# Mutating a minibinder against a bacterial KTSC domain-containing protein

Target sequence: MNMIPVSSSNIASIGYENGTLYVAFNRGGLYAYSGVPVSIYHGLMSASSHGSYLASHVKGIYPYRRIG

Starting binder: MSKKEELKDLLEEAEMYYDFYEDLGDEEAFKNMKSVLIDAFELAKKMKGLSKKEKKKAKKFLKIVKKKKKKEKKELKILLIIYNLFMKVVKKQ

In silico complex, binder last:
Amino acid sequence: MNMIPVSSSNIASIGYENGTLYVAFNRGGLYAYSGVPVSIYHGLMSASSHGSYLASHVKGIYPYRRIG
Amino acid sequence: MSKKEELKDLLEEAEMYYDFYEDLGDEEAFKNMKSVLIDAFELAKKMKGLSKKEKKKAKKFLKIVKKKKKKEKKELKILLIIYNLFMKVVKKQ
């Protein structure tokens, strides 16, 4: 799985594979969100604020777990 | 980026850590929530929207949370008070 670094005050890198969205935070922690449409991933990667997009389109919508 | 936008970003980050702690029991996320709110306080005290009394209250509460290592649920209540205080600054600016 390929994690892509992003320019963000709180997100270090983002990955996507087979409906699972992976988010690594600058302060630590790698989280996996399940059942995420690829359109959400594309929107997140192209957003002007990765953190704000995550908060409005992913947070509280998709189940998730910490994997690192 | 404006101070208002920076404060909003910090508070959104704090919300994410709150969820990680509440949903997963992620204690590192709880520590990160504290760290984020300390950073938010440093920014918010440079902004209009907090009275001297409110700045003093926030400083006092953050000192309590930084020294506490027990009863995370009591610390969480204090952090939510601080979060809501800073959210008032974002909403009023």

All structures and binding effects here are computed rather than measured, so they may be mistaken.

## Trial 1: M16F+S35D

Binder M16, in helix 1, rests against target L54 and K59, while S35 in helix 2 hydrogen-bonds to target R27. The pair of mutations is predicted to strengthen binding and becomes the baseline.

F16 keeps both methionine contacts and adds target F25 and A55, whereas D35 only grazes R27. A broad, rigid ring plausibly fills this hydrophobic patch better than a flexible chain, although the two mutations are not tested separately.

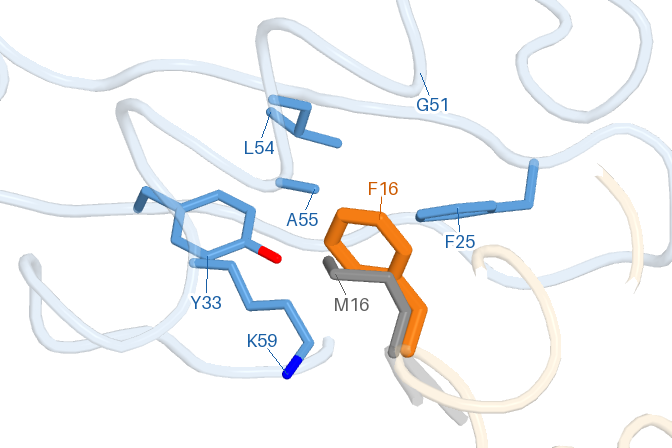
M16F beside target F25, L54, A55 and K59, with the old side chain in gray, the new one in orange and target residues in blue. In every panel, a dashed line is a polar contact in that particular model; some don't hold up in repeat predictions, and the text doesn't count them.

## Trial 2: E15A+K74E

Binder E15, in helix 1, hardly reaches target K59, and K74 in helix 4 has no stable contact with the target. By the model, this variant is more likely to bind, so both mutations join the baseline.

A15 is just as marginal, and E74 makes no lasting contact either. Alanine's preference for helices or the altered charge distribution might help, but the contacts do not explain the gain.

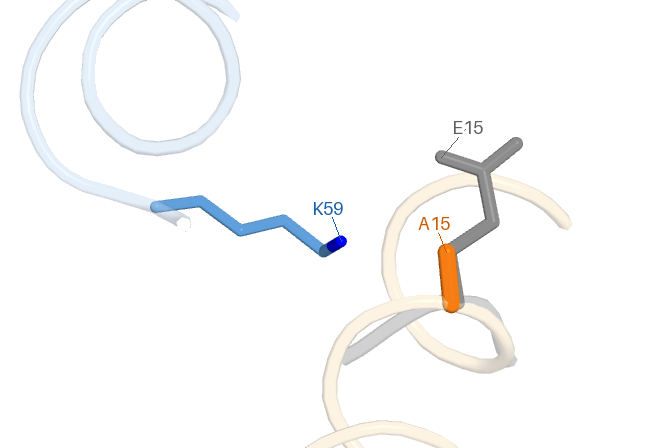
E15A next to target K59.

## Trial 3: E12I+V36A

In helix 1, binder E12 lies against target S52 and hydrogen-bonds to it. V36, in helix 2, packs against target R27. Predicted binding weakens sharply, and the baseline stays.

I12 touches target G51 and S52 but has no polar group for the hydrogen bond, and the smaller A36 nearly loses R27. Either loss could matter. New contacts elsewhere, including a hydrogen bond from binder Y17 to the target G28 backbone, apparently do not compensate.

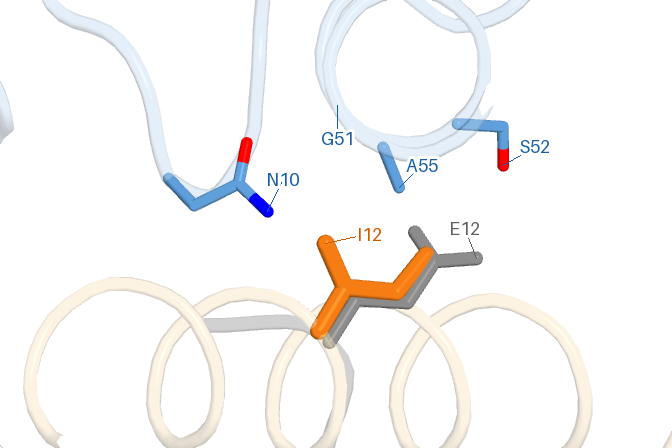
E12I with target N10, G51, S52 and A55.

## Trial 4: E28Y+V36W

Both positions are in binder helix 2, where E28 forms a salt bridge with target R66 and V36 leans on target R27. The variant is far less likely to bind, by the model, and is dropped.

It has no reliable pose from which to read new contacts. Tyrosine gives up the charge that pairs with R66, and tryptophan may be too bulky for the valine's space, but both explanations are tentative.

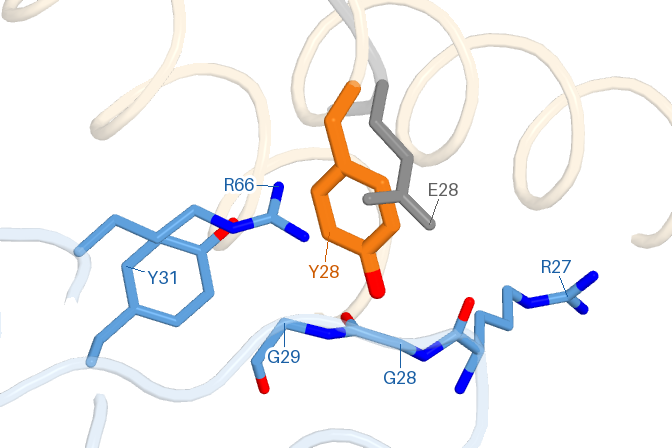
E28Y near target R27, Y31 and R66, with the variant superimposed on the earlier design's pose.

## Trial 5: E13S+Y17P

Binder E13 touches target N10 and makes a salt bridge with R27, which Y17, one turn along helix 1, also contacts. These mutations are predicted to weaken binding greatly, so neither is kept.

S13 stays against N10 and gains a backbone hydrogen bond there, but the salt bridge is gone, and P17 has no persistent target contact. Two links to R27 thus vanish together. Proline also lacks the backbone NH that a helix relies on, which may add to the cost.

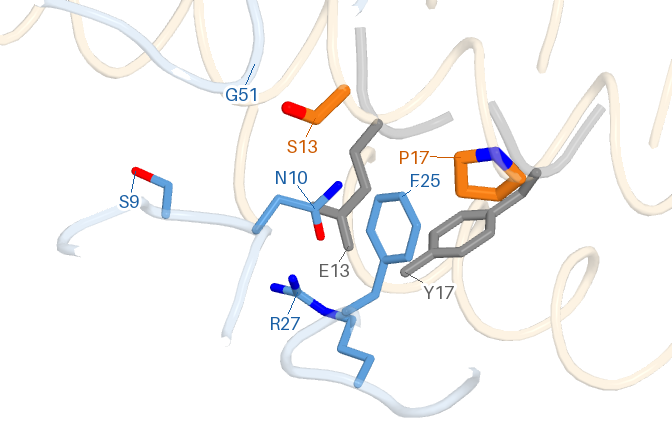
E13S+Y17P with target S9, N10, F25 and R27.

## Trial 6: F16L+V36A

Binder F16 sits against target F25, L54, A55 and K59, and V36 against target R27. The model rates this variant less likely to bind, and the baseline is retained.

L16 keeps three of those partners but misses A55, as the original methionine did. A36 scarcely touches R27, and a hydrogen bond between binder D9 and target S9 disappears. Poorer filling of the hydrophobic patch is a reasonable inference, though V36A could contribute too.

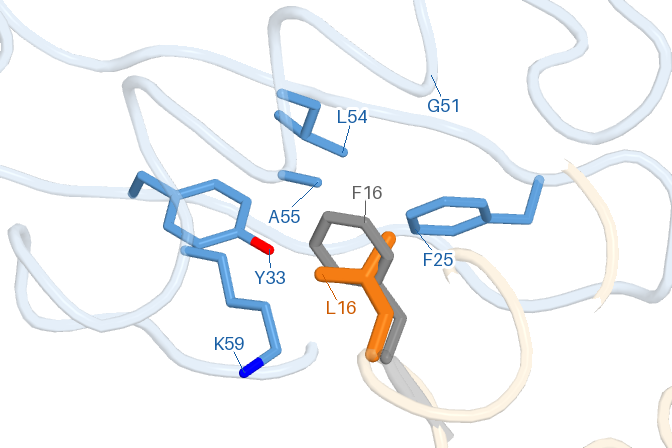
F16L among target F25, L54, A55 and K59.

## Trial 7: E12Q+D23E

Binder E12 hydrogen-bonds to target S52, and D23, farther along helix 1, does the same with target Y64. Each also packs against its partner. Predicted binding is essentially unchanged, so the baseline stands.

Q12 and E23 preserve all of these contacts. This suggests that position 12 can do without a negative charge if it still bonds to S52, and that position 23 has room for a slightly longer acid.

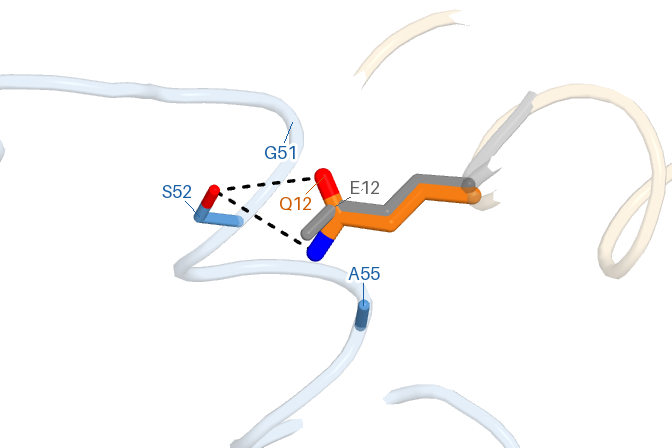
E12Q beside target G51, S52 and A55.

## Trial 8: E13Y+D23I

Binder E13 contacts target N10 and pairs with R27, while D23 hydrogen-bonds to target Y64. The result is much less likely to bind, by the model, and is discarded.

Y13 gains plenty of contact, hydrogen-bonding to target S8 and lying against N10, I11, F25 and G51, but it loses the salt bridge. I23 still touches Y64 without the hydrogen bond. The added surface seems a poor trade for these two polar interactions.

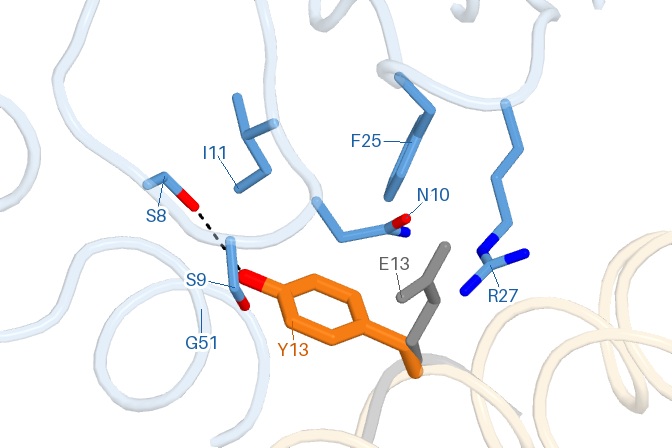
E13Y with target S8, N10, I11, F25, R27 and G51.

## Trial 9: E12M+D26E

Binder E12 hydrogen-bonds to target S52. D26, in the loop after helix 1, hydrogen-bonds to target Y31 and forms a salt bridge with R66. Together the mutations are predicted to weaken binding, and they are not carried forward.

M12 exchanges S52 for nonpolar contact with target G51 and A55. E26 keeps the aspartate's interactions and adds packing against Y31. The missing S52 bond is the more obvious suspect, although a longer side chain might also strain the loop.

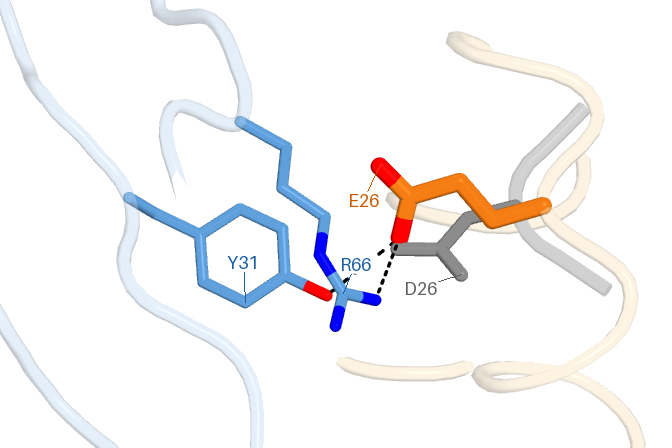
D26E with target Y31 and R66.

## Trial 10: E12R+A29Q

Binder E12 bonds to target S52, while A29 in helix 2 only brushes target Y31. The model makes this variant far less likely to bind, leaving the baseline in place.

Q29 now packs against Y31 and hydrogen-bonds to it. R12 touches target G51, S52 and A55 but, like isoleucine and methionine, makes no hydrogen bond to S52. That shared loss may matter, and a positive charge may also suit this arginine- and lysine-bearing surface poorly. Q29's own effect is unresolved.

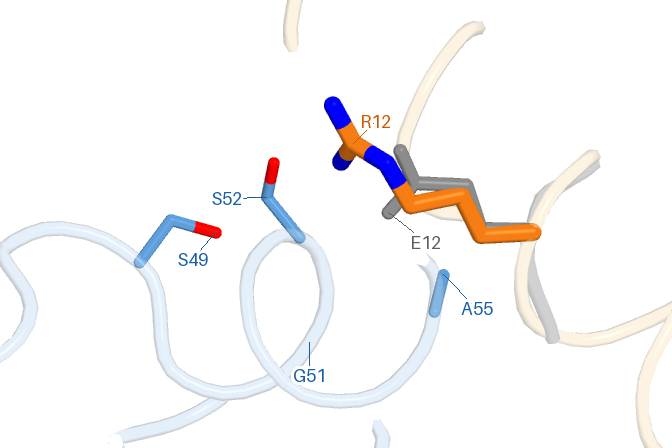
E12R near target S49, G51, S52 and A55.

## Trial 11: F20Y+D35N

Binder F20, in helix 1, nestles among target F25, Y31 and Y64, whereas D35 makes only glancing contact with target R27. The variant is about as likely to bind as the baseline, by the model, and does not replace it.

Y20 keeps the aromatic contacts and adds a hydrogen bond to target Y33, while N35 remains peripheral. Elsewhere, binder Y17 gains contact with target F25, and binder N32 loses R27. The cluster appears to accept either ring, with no net benefit evident from the extra bond.

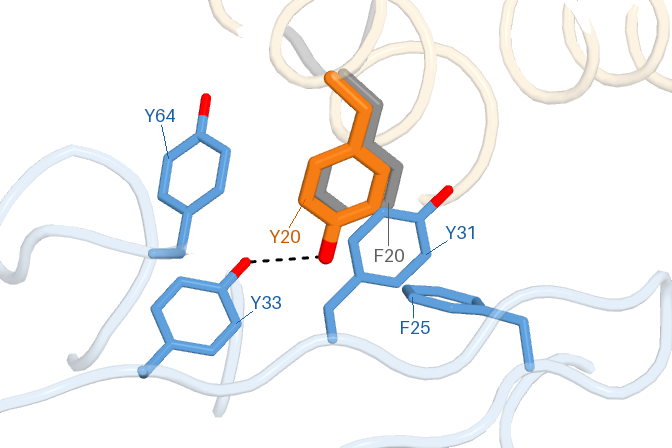
F20Y among target F25, Y31, Y33 and Y64.

## Trial 12: F20D+D23F

Binder F20 contacts the rings of target F25, Y31 and Y64, and D23 hydrogen-bonds to Y64. Swapping the two residues is predicted to weaken binding severely, and the swap is rejected.

No dependable pose emerges. In the baseline geometry, D20 would put a charge among aromatic rings, where shedding water is costly, and F23 could not hydrogen-bond to Y64. Either could plausibly disrupt the interface.

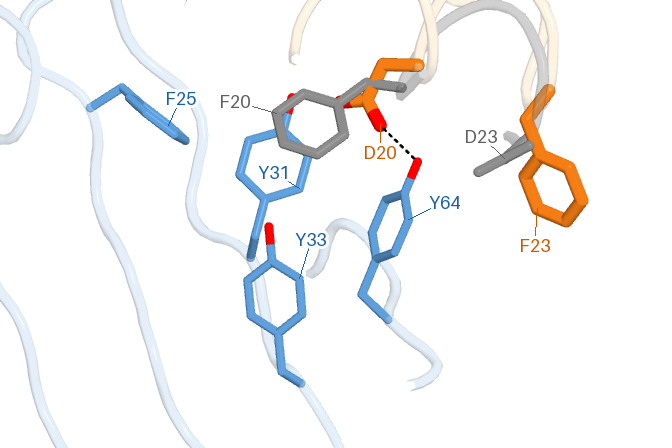
F20D+D23F with target F25, Y31, Y33 and Y64.

## Trial 13: E13L+D26G

Binder E13 and D26 form salt bridges with target R27 and R66, respectively. E13 also touches target N10, and D26 hydrogen-bonds to target Y31. By the model, binding becomes much less likely, so the baseline is kept.

L13 retains only N10, and G26 has no consistent target contact. Losing charge pairs at two separate parts of the interface probably explains the drop, and glycine may loosen the loop as well.

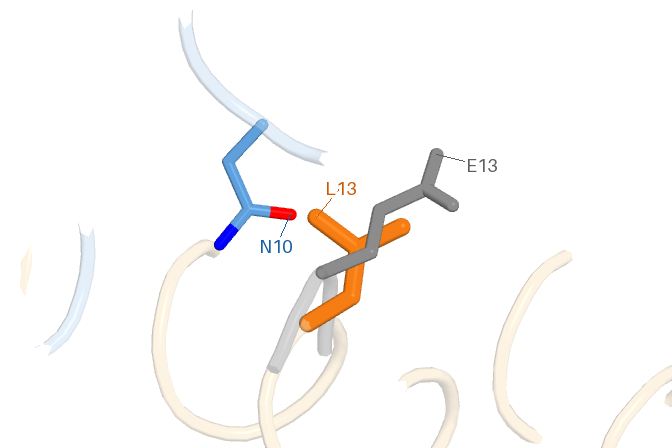
E13L beside target N10, with the old binder superimposed on the new pose.

## Trial 14: F16I+V36A

Binder F16 covers target F25, L54, A55 and K59, and V36 supports target R27. A weakening of binding is predicted, and neither mutation is adopted.

Like leucine and methionine, I16 fails to reach A55, while A36 again makes little contact with R27. This fits a preference for phenylalanine at 16. However, both the leucine and isoleucine variants carry V36A, so their decline could also come from that shared mutation.

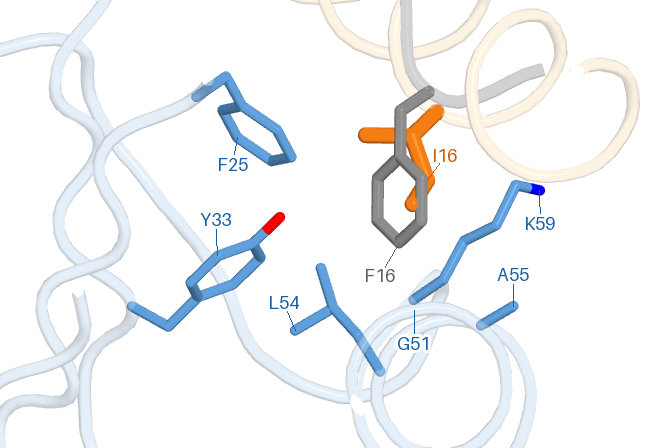
F16I among target F25, L54, A55 and K59.

## Trial 15: Y17W+D19E

In helix 1, binder Y17 lies against target R27. D19 makes a salt bridge with target K59 and a backbone hydrogen bond with Y64. This pair is less likely to bind, by the model, and is set aside.

W17 spreads across target F25, R27 and Y31, and E19 keeps both polar interactions while adding packing. Binder L24, however, loses target Y31. The larger side chains may displace their neighbors, but the contacts offer no clear explanation.

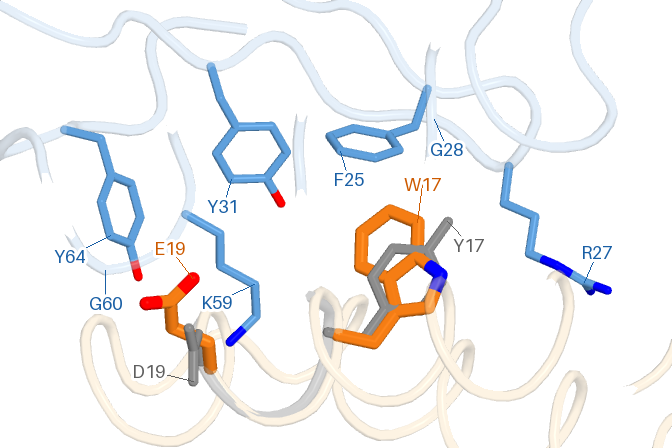
Y17W+D19E with target F25, R27, Y31, K59 and Y64.

## Trial 16: E13Q+D23P

Binder E13 touches target N10 and forms a salt bridge with R27, and D23 hydrogen-bonds to target Y64. The mutations are predicted to weaken binding by a wide margin, so the baseline holds.

Q13 keeps N10 but offers R27 only a neutral hydrogen bond. P23 almost loses Y64, and binder L24 and N32 lose target Y31 and R27, respectively. Proline may distort the end of helix 1, so the drop cannot be assigned to the missing charge alone.

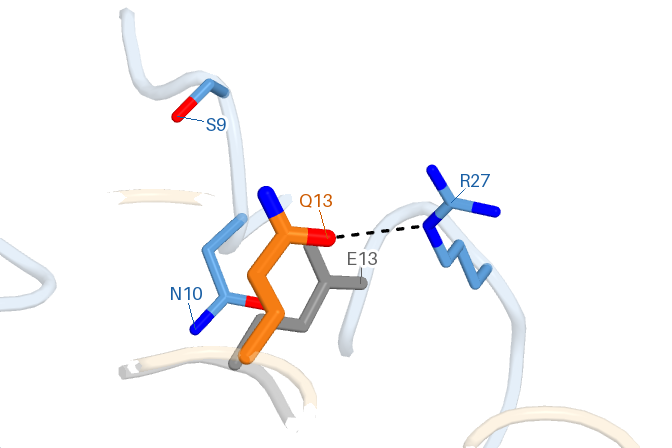
E13Q with target S9, N10 and R27.

## What this target wants from a binder

The best design is the baseline from trial 2, carrying E15A+M16F+S35D+K74E. By the model, it is far more likely to bind than the starting design, and its interface is predicted with confidence.

Final binder: MSKKEELKDLLEEAAFYYDFYEDLGDEEAFKNMKDVLIDAFELAKKMKGLSKKEKKKAKKFLKIVKKKKKKEKEELKILLIIYNLFMKVVKKQ

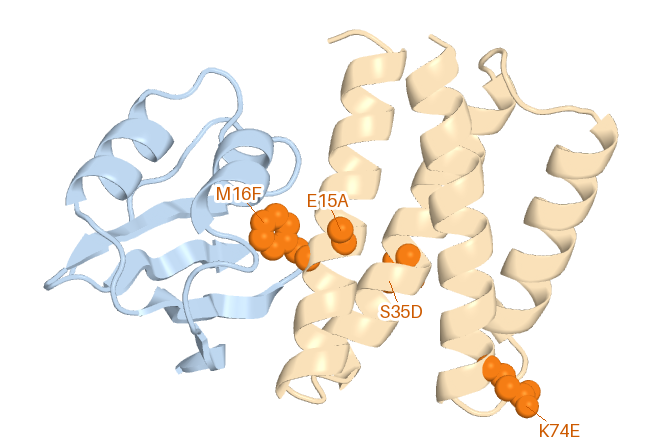
The final complex, with the target in pale blue, the binder in pale orange and side chains that differ from the start as orange spheres.

The predictions favor an aromatic center on binder helix 1: phenylalanine at 16 against target F25, L54, A55 and K59, and phenylalanine or tyrosine at 20 among target F25, Y31 and Y64.

Around that center, they favor acids facing the target's basic residues. Binder E13 and D39 pair with R27, D19 with K59, and D26 and E28 with R66. Every variant replacing E13 is predicted to bind much more weakly, though each has a second mutation, and D39 is untested. Binder Y17 and V36 also flank R27 and appear worth keeping.

Two neutral target residues seem to need hydrogen-bond partners: glutamate or glutamine at binder 12 for S52, and aspartate or glutamate at binder 23 for Y64.

The predictions argue against prolines in helix 1, a charge at position 20, and trading salt bridges or hydrogen bonds for extra bulk. Because all mutations come in pairs, these preferences for individual positions remain inferences.